Biochemist: Which surface does this nanobody cover on its target, a SiaC family regulatory phosphoprotein domain-containing protein from Bacteroidota?

The target sequence is: MEKVHILPTNKTPEYLLEPKGNIKIKGRAIDESRTGIPEQVMKWIDSYLLNPADSTEVVIALEFLNSFNTIVLTSILKKMTQLIQQRRKLHIKWYYEEDDVDIFDRGEYISTVIDIPIEFIKTENISDC

The starting nanobody is: QVQLVESGGGLVQAGGSLRLSCAASGYTLGRLVAGWYRQAPGKERELVAGISLNGRITYYADSVKGRFTISRDNAKNTVYLQMNSLKPEDTAVYYCAATWGFFPDDGYWGQGTQVTVSS

Here is the predicted structure of the unmutated complex.
């Protein structure tokens, strides 16, 4: 299967989806319209889960994340938890800036809902992640 | 600074039971997957059982399914392994681990506790 790179906009995040098990979601997740992007990402994940890498790392580095897109991201990460039933490694890293309580709290919410740990990594500049 | 301390190991006859405990300090286990690994002499360390943050997801190695039960008490920062119907092939050093997911390379590890099952 092929690597997918979805470029960011000022309202939608960058997605890097690699068959080797490197997944990155970065930027601004604030658009509430039907962009088709979440559906594209979910289709890629469905294909990935047919023959996933032994180890999958998901990096979340979001400058902004609203309530609507928190639900979208939760659905994406929940689907990734199927790797556990396939006996494959899953590691989720969540970058946040020290004073951004909202980004941190949304990550904690997601971790609770999916029942899988998220490693929270403090950064001084989330754009550099 | 994170410490995991196992207890409850020992010598037991085949068919017997043991309960292992793992107490954590310096970090809250409730935000990590807790697991029990074992290593027999001359063999690689293997994941025996794992449990998600709130216990909704568990994993067991095929060799221990139906005999071993993992549980956690997040209020006590402790994870347990109930081992029933023990067999000589269960003889190993058992390690508690707290990790970012199931089947990981990274995490916090205890010092190990010996379990010996005599025939």

Structural biologist: It covers the target's loop from D115 to I118 and a neighboring patch containing I84, R87, K89 and H91. Numbering is sequential along each chain, not an antibody scheme. All structures and binding effects come from a computational model, not from measurement.

Biochemist: The first trial is L53F, in CDR2. The binder's L53 packs against target D115, I116 and P117, and its backbone hydrogen-bonds to D115. What happens?

Structural biologist: The edit is predicted to be deleterious. F53 keeps the backbone bond but loses the packing, although binder R31 gains a hydrogen bond to target T112 and binder N54 settles against D115. The ring probably fits this loop less well than leucine.

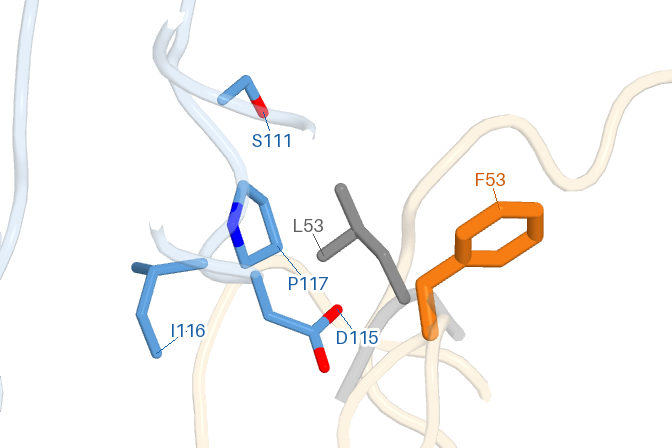
L53F near target S111, D115, I116 and P117, with the old side chain gray, the new one orange and target residues blue. Here and below, any dashes link polar atoms that lie close in one sampled model; the text counts only contacts that most of the models share.

Biochemist: What about W100N with F103Q, in CDR3? W100 lies against target H91, I118 and E119, and F103 against R87 and K89.

Structural biologist: The pair is strongly disfavored by the calculation, and the binder has no reliable placement. Replacing two aromatic side chains with small amides probably removes too much packing surface.

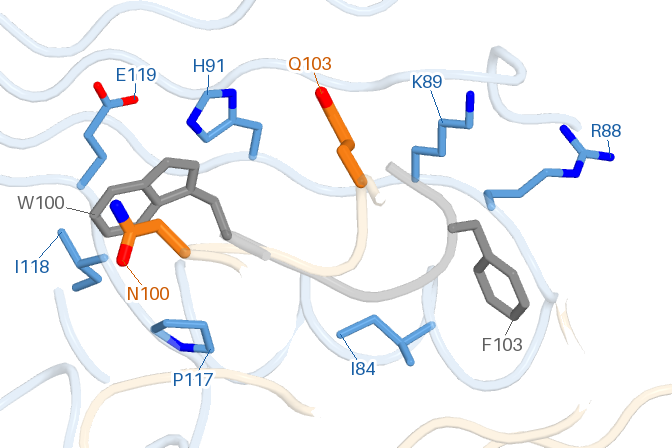
W100N and F103Q near target K89, H91, I118 and E119.

Biochemist: And F103N with D105Q? Besides that F103 packing, D105 forms a salt bridge with target K89.

Structural biologist: By the model, this variant is far less likely to bind than the starting design. Its contacts are uncertain; losing the ring, the charge or both could be responsible.

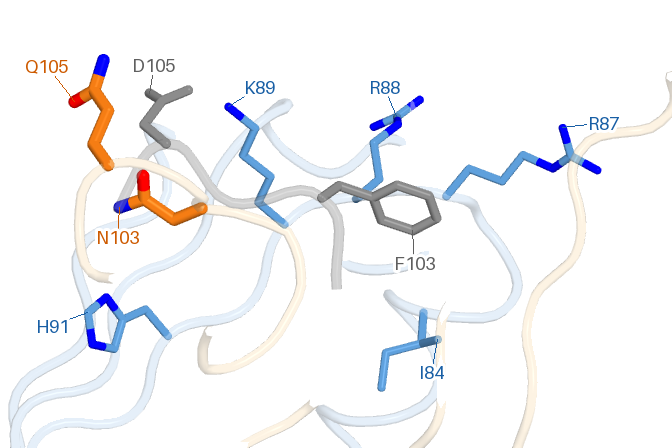
F103N and D105Q overlaid on the earlier pose, near target R87 and K89.

Biochemist: How about R56I with F103L? R56 packs and forms a salt bridge with target D115, and hydrogen-bonds to D115 and the T112 backbone. F103 rests on R87 and K89.

Structural biologist: That is inferior by the score, with no dependable pose. Hydrophobic character alone seems insufficient, but the two effects cannot be separated.

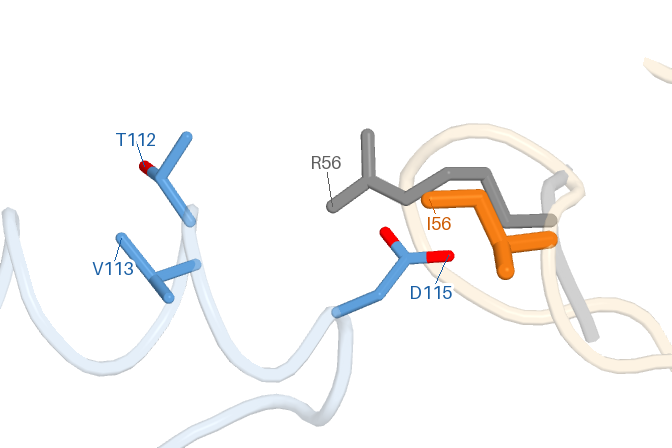
R56I near target T112, V113 and D115.

Biochemist: What does D105N do alone, given the aspartate's salt bridge to target K89?

Structural biologist: It is predicted to destabilize the complex greatly, and the binder's position becomes unclear. Asparagine has nearly the same shape, so charge probably matters, though not necessarily through that particular bridge.

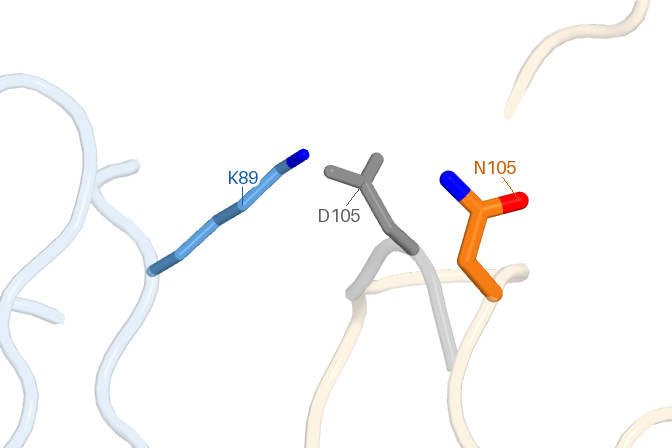
D105N overlaid on the earlier pose, near target K89.

Biochemist: And L53N with F103L? The old residues touch target D115 to P117, and R87 and K89, respectively.

Structural biologist: The calculation heavily disfavors them and gives no trustworthy contacts. Packing may suffer on both patches at once.

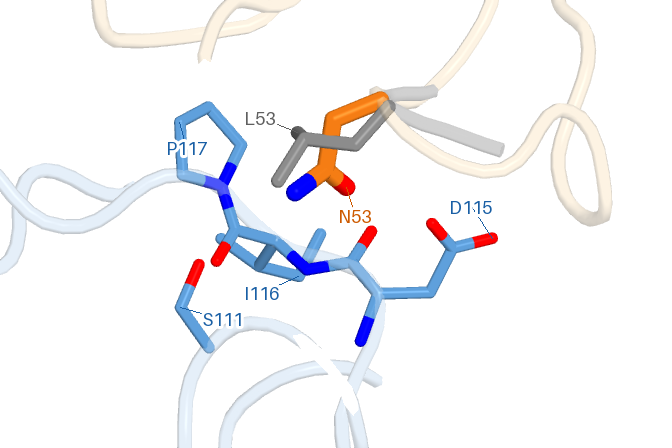
L53N near target S111, D115, I116 and P117.

Biochemist: What of G55M with I57T, in CDR2? G55 only grazes target D115, while I57 leans on I116.

Structural biologist: They are predicted to be highly deleterious, with no settled pose. Methionine may strain a turn suited to glycine, or threonine may weaken a hydrophobic contact.

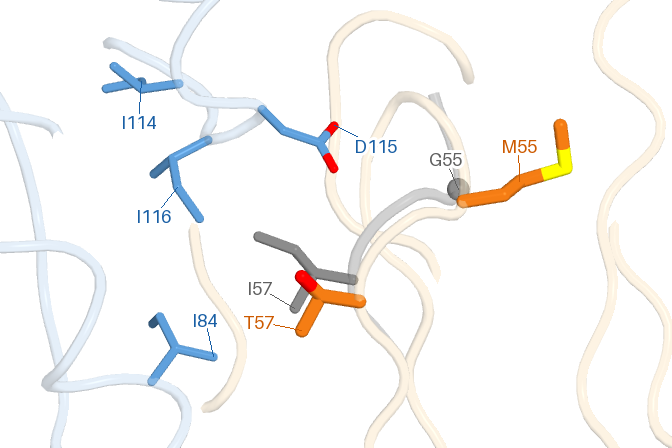
G55M and I57T near target I84, I114, D115 and I116.

Biochemist: How does F103Y fare, where phenylalanine lies against target R87 and K89?

Structural biologist: It is predicted to be beneficial and gives the best design so far. Y103 packs against K89 and hydrogen-bonds to the target's L90 backbone, while binder D105 loses its salt bridge. Tyrosine plausibly suits this site by keeping the ring and adding a hydroxyl for exposed backbone.

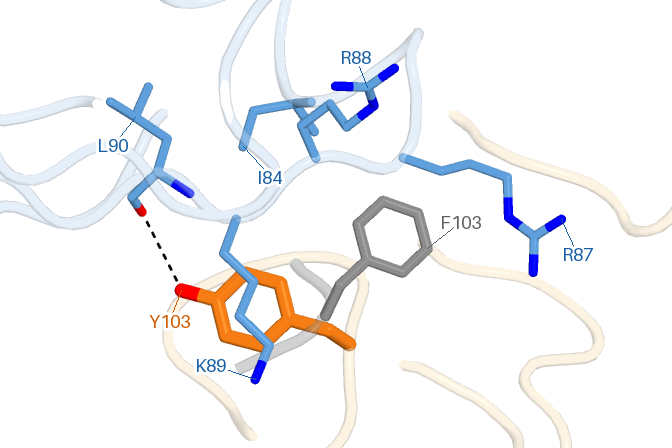
F103Y near target R87, K89 and L90.

Biochemist: With Y103 carried forward, what about L53M and W100P? L53 sits on target D115 to P117, and W100 on H91 and P117 to E119.

Structural biologist: The variant is far inferior by the score and cannot be placed with confidence. Proline removes a broad ring and constrains the backbone, a plausible cause, though methionine may contribute.

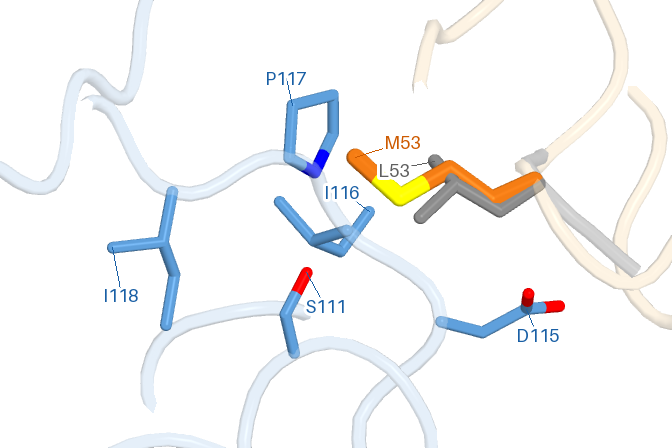
L53M overlaid on the earlier pose, near target D115, I116 and P117.

Biochemist: And R56G with P104E? R56 now packs against target D115 and hydrogen-bonds to it and the V113 backbone. P104, in CDR3, has no consistent target contact.

Structural biologist: The calculation favors this pair, and both edits are kept. G56 retains the backbone bond to D115, while E104 packs against target K89 and H91 and hydrogen-bonds to H91. Binder N54 trades a hydrogen bond to D115 for one to the T112 backbone, binder I57 reaches target I84, and Y103 loses its L90 bond. Glutamate may suit its basic surroundings, and glycine may let CDR2 settle, but neither effect is isolated.

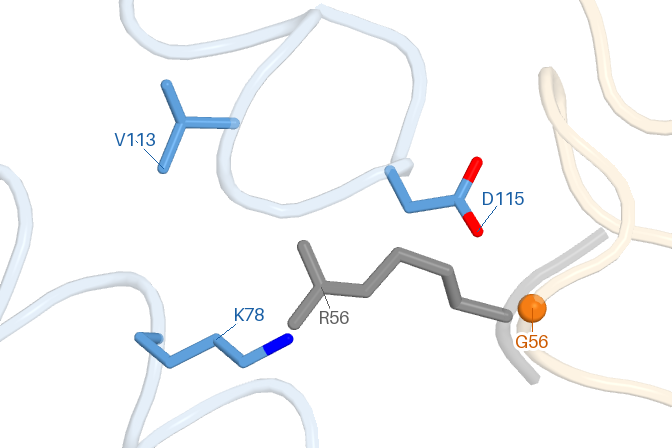
R56G near target K78, V113 and D115.

Biochemist: What does Y103N do? In this design, tyrosine touches target I84, R87, R88 and K89 and hydrogen-bonds to the I84 backbone.

Structural biologist: Binding becomes much less likely, by the model. N103 touches only K89, and binder N54 loses its T112 bond, although binder Y60 gains a backbone bond to R87. This single edit suggests that a polar group cannot substitute for the ring.

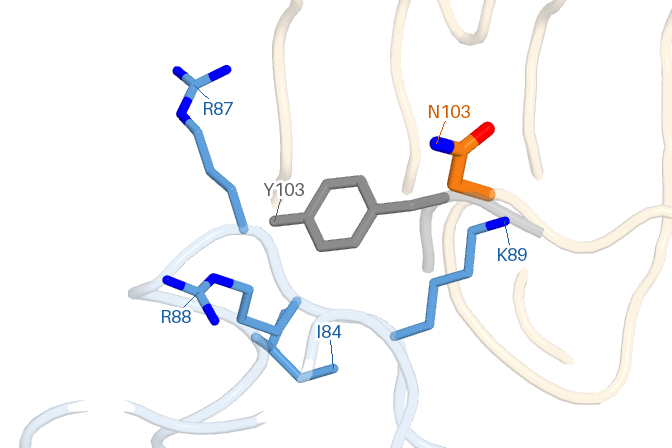
Y103N near target I84, R87, R88 and K89.

Biochemist: How about S52D with G56F? S52 packs against target D115, and both old residues hydrogen-bond to it.

Structural biologist: Together they are predicted to destabilize the complex severely, leaving its geometry uncertain. The new aspartate may repel D115, and phenylalanine may crowd the turn.

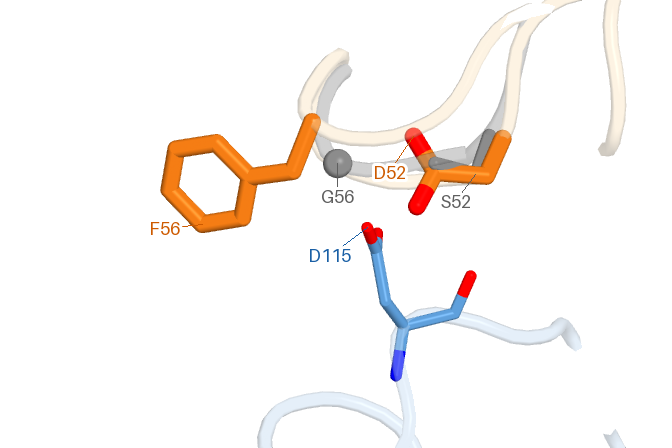
S52D and G56F overlaid on the earlier pose, near target D115.

Biochemist: And G55S with F102M? G55 brushes target D115, while F102, in CDR3, covers I84 and I116.

Structural biologist: This trial is strongly disfavored by the calculation, and no clear pose emerges. Methionine may cover those isoleucines less well than a ring, or serine may hinder the CDR2 turn.

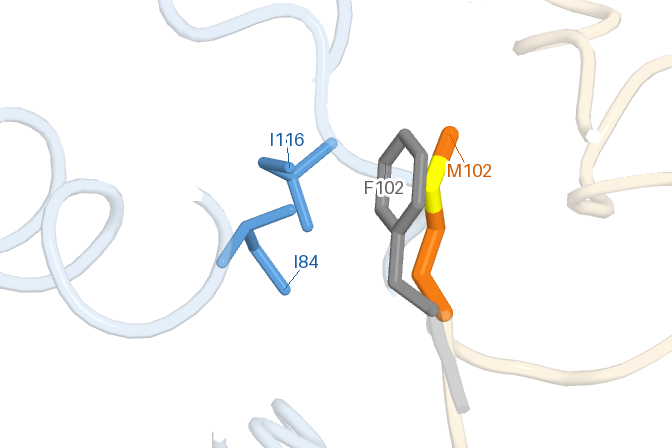
F102M near target I84 and I116.

Biochemist: What about N54G with Y59F, in CDR2? N54 packs against target D115 and hydrogen-bonds to it and the T112 backbone. Y59 rests on target R87.

Structural biologist: By the score, the result is inferior to the best design so far. F59 still rests on R87, but G54 keeps only its backbone bond to D115. The lost asparagine contacts are a likely cause, though the missing hydroxyl could also matter.

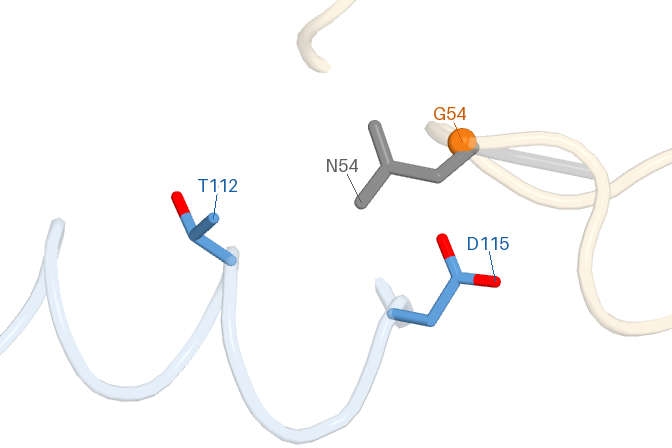
N54G near target T112 and D115.

Biochemist: And R31P with G55Q? R31, in CDR1, forms a salt bridge with target E108, and G55 hardly reaches D115.

Structural biologist: The combination is predicted to be very deleterious, with no reliable contacts to inspect. Proline removes the charge and may distort CDR1, while glutamine replaces a potentially useful glycine.

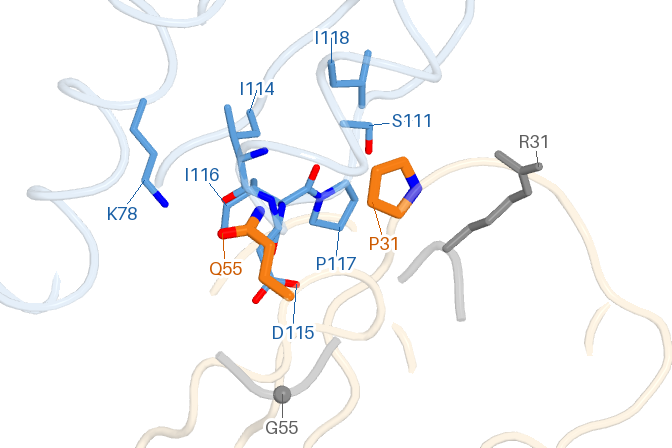
R31P and G55Q overlaid on the earlier pose, near target S111, D115 and P117.

Biochemist: How do L53K and G56N fare? Both old residues bond to target D115 through their backbones, and L53 packs along D115 to P117.

Structural biologist: They make the nanobody less likely to bind, by the model. K53 still touches I116 and P117 and adds a hydrogen bond to target S111, N56 adds one to D115, and binder N54 loses its T112 bond. The added bonds may not repay the cost of burying polar groups.

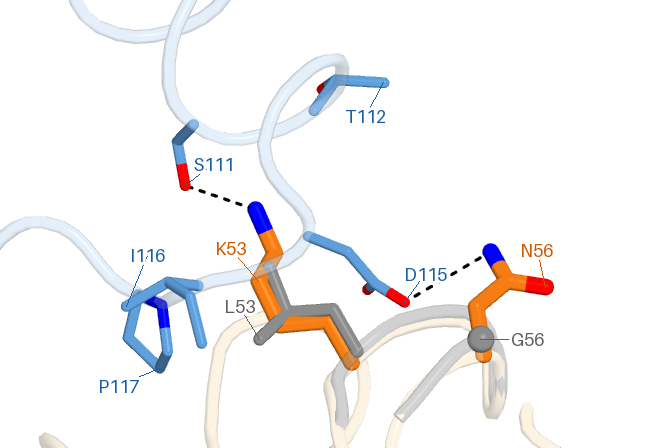
L53K and G56N near target S111, T112, D115, I116 and P117.

Biochemist: What of L29I with Y59Q? L29, in CDR1, makes no lasting target contact, and Y59 lies against target R87.

Structural biologist: These edits are predicted to stabilize the complex, and both are kept. I29 likewise lacks a steady contact, Q59 packs against target I84, and binder Y60 gains a backbone bond to R87. Y103 gives up its contacts with I84 and R88. Glutamine may let the neighboring backbone approach R87, but these mixed changes do not clearly explain the gain or assign it to either edit.

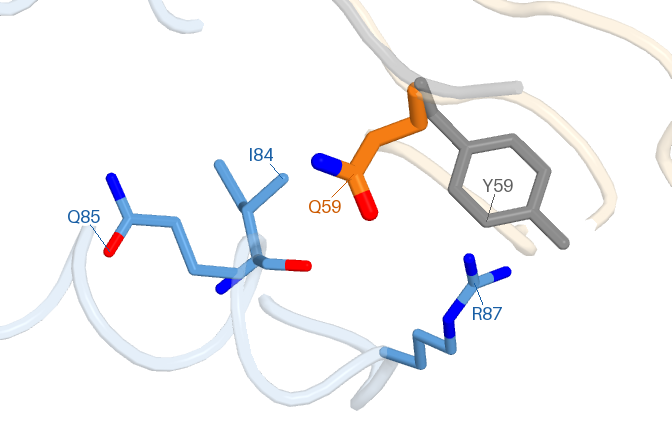
Y59Q near target I84, Q85 and R87.

Biochemist: And R31K with S52H? R31 now only skims target E108 and P117, while S52 packs against D115 and hydrogen-bonds to it.

Structural biologist: The calculation disfavors them by a wide margin and leaves the pose unresolved. Histidine is probably too bulky beside D115, though an effect of lysine cannot be excluded.

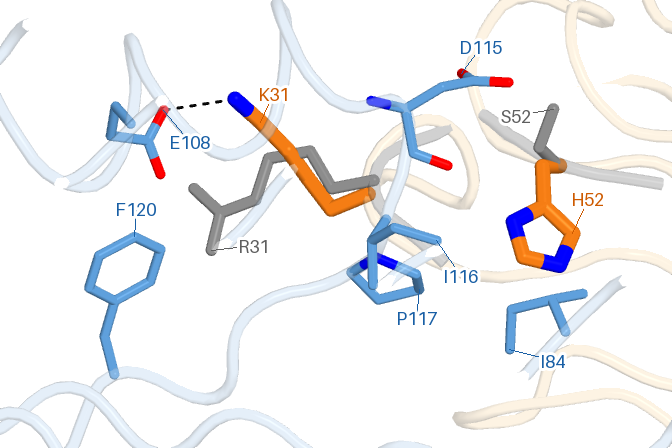
R31K and S52H near target E108, D115 and P117.

Biochemist: Which design is best overall?

Structural biologist: The one carrying L29I, R56G, Y59Q, F103Y and P104E. It is far superior to the start by the score, and its interface is confidently predicted.

Its sequence is: QVQLVESGGGLVQAGGSLRLSCAASGYTIGRLVAGWYRQAPGKERELVAGISLNGGITQYADSVKGRFTISRDNAKNTVYLQMNSLKPEDTAVYYCAATWGFYEDDGYWGQGTQVTVSS

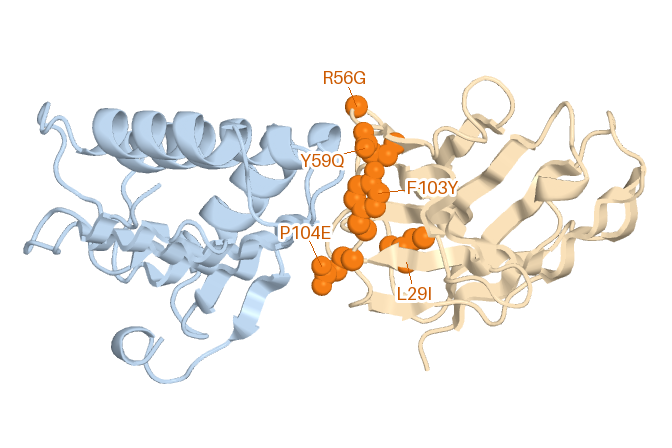
The whole final complex, with the target pale blue, the binder pale orange and side chains that differ from the start as orange spheres.

Biochemist: So what does this target want from a binder?

Structural biologist: The predictions favor a compact CDR2 around target D115, with hydrogen bonds from the small S52 and the backbones of L53, N54 and G56. They also favor hydrophobic cover: binder V33 and L53 on target P117, and binder I57 and F102 on target I84 and I116. In CDR3, they favor large rings, with W100 spanning target H91 and P117 to E119, and Y103 against target R87. Tyrosine there is the only gain traced to a single edit.

Polar partners complete the modelled interface: binder E104 meets target H91, binder Q59 meets I84, and binder D62 and the Y60 backbone hold R87.

The predictions argue against phenylalanine at binder position 53 and asparagine at 103 or 105. From paired edits, and so less certainly, they also discourage bulk or negative charge at 52, polar side chains at 53, replacing N54 or G55, and removing the rings at 100 and 102.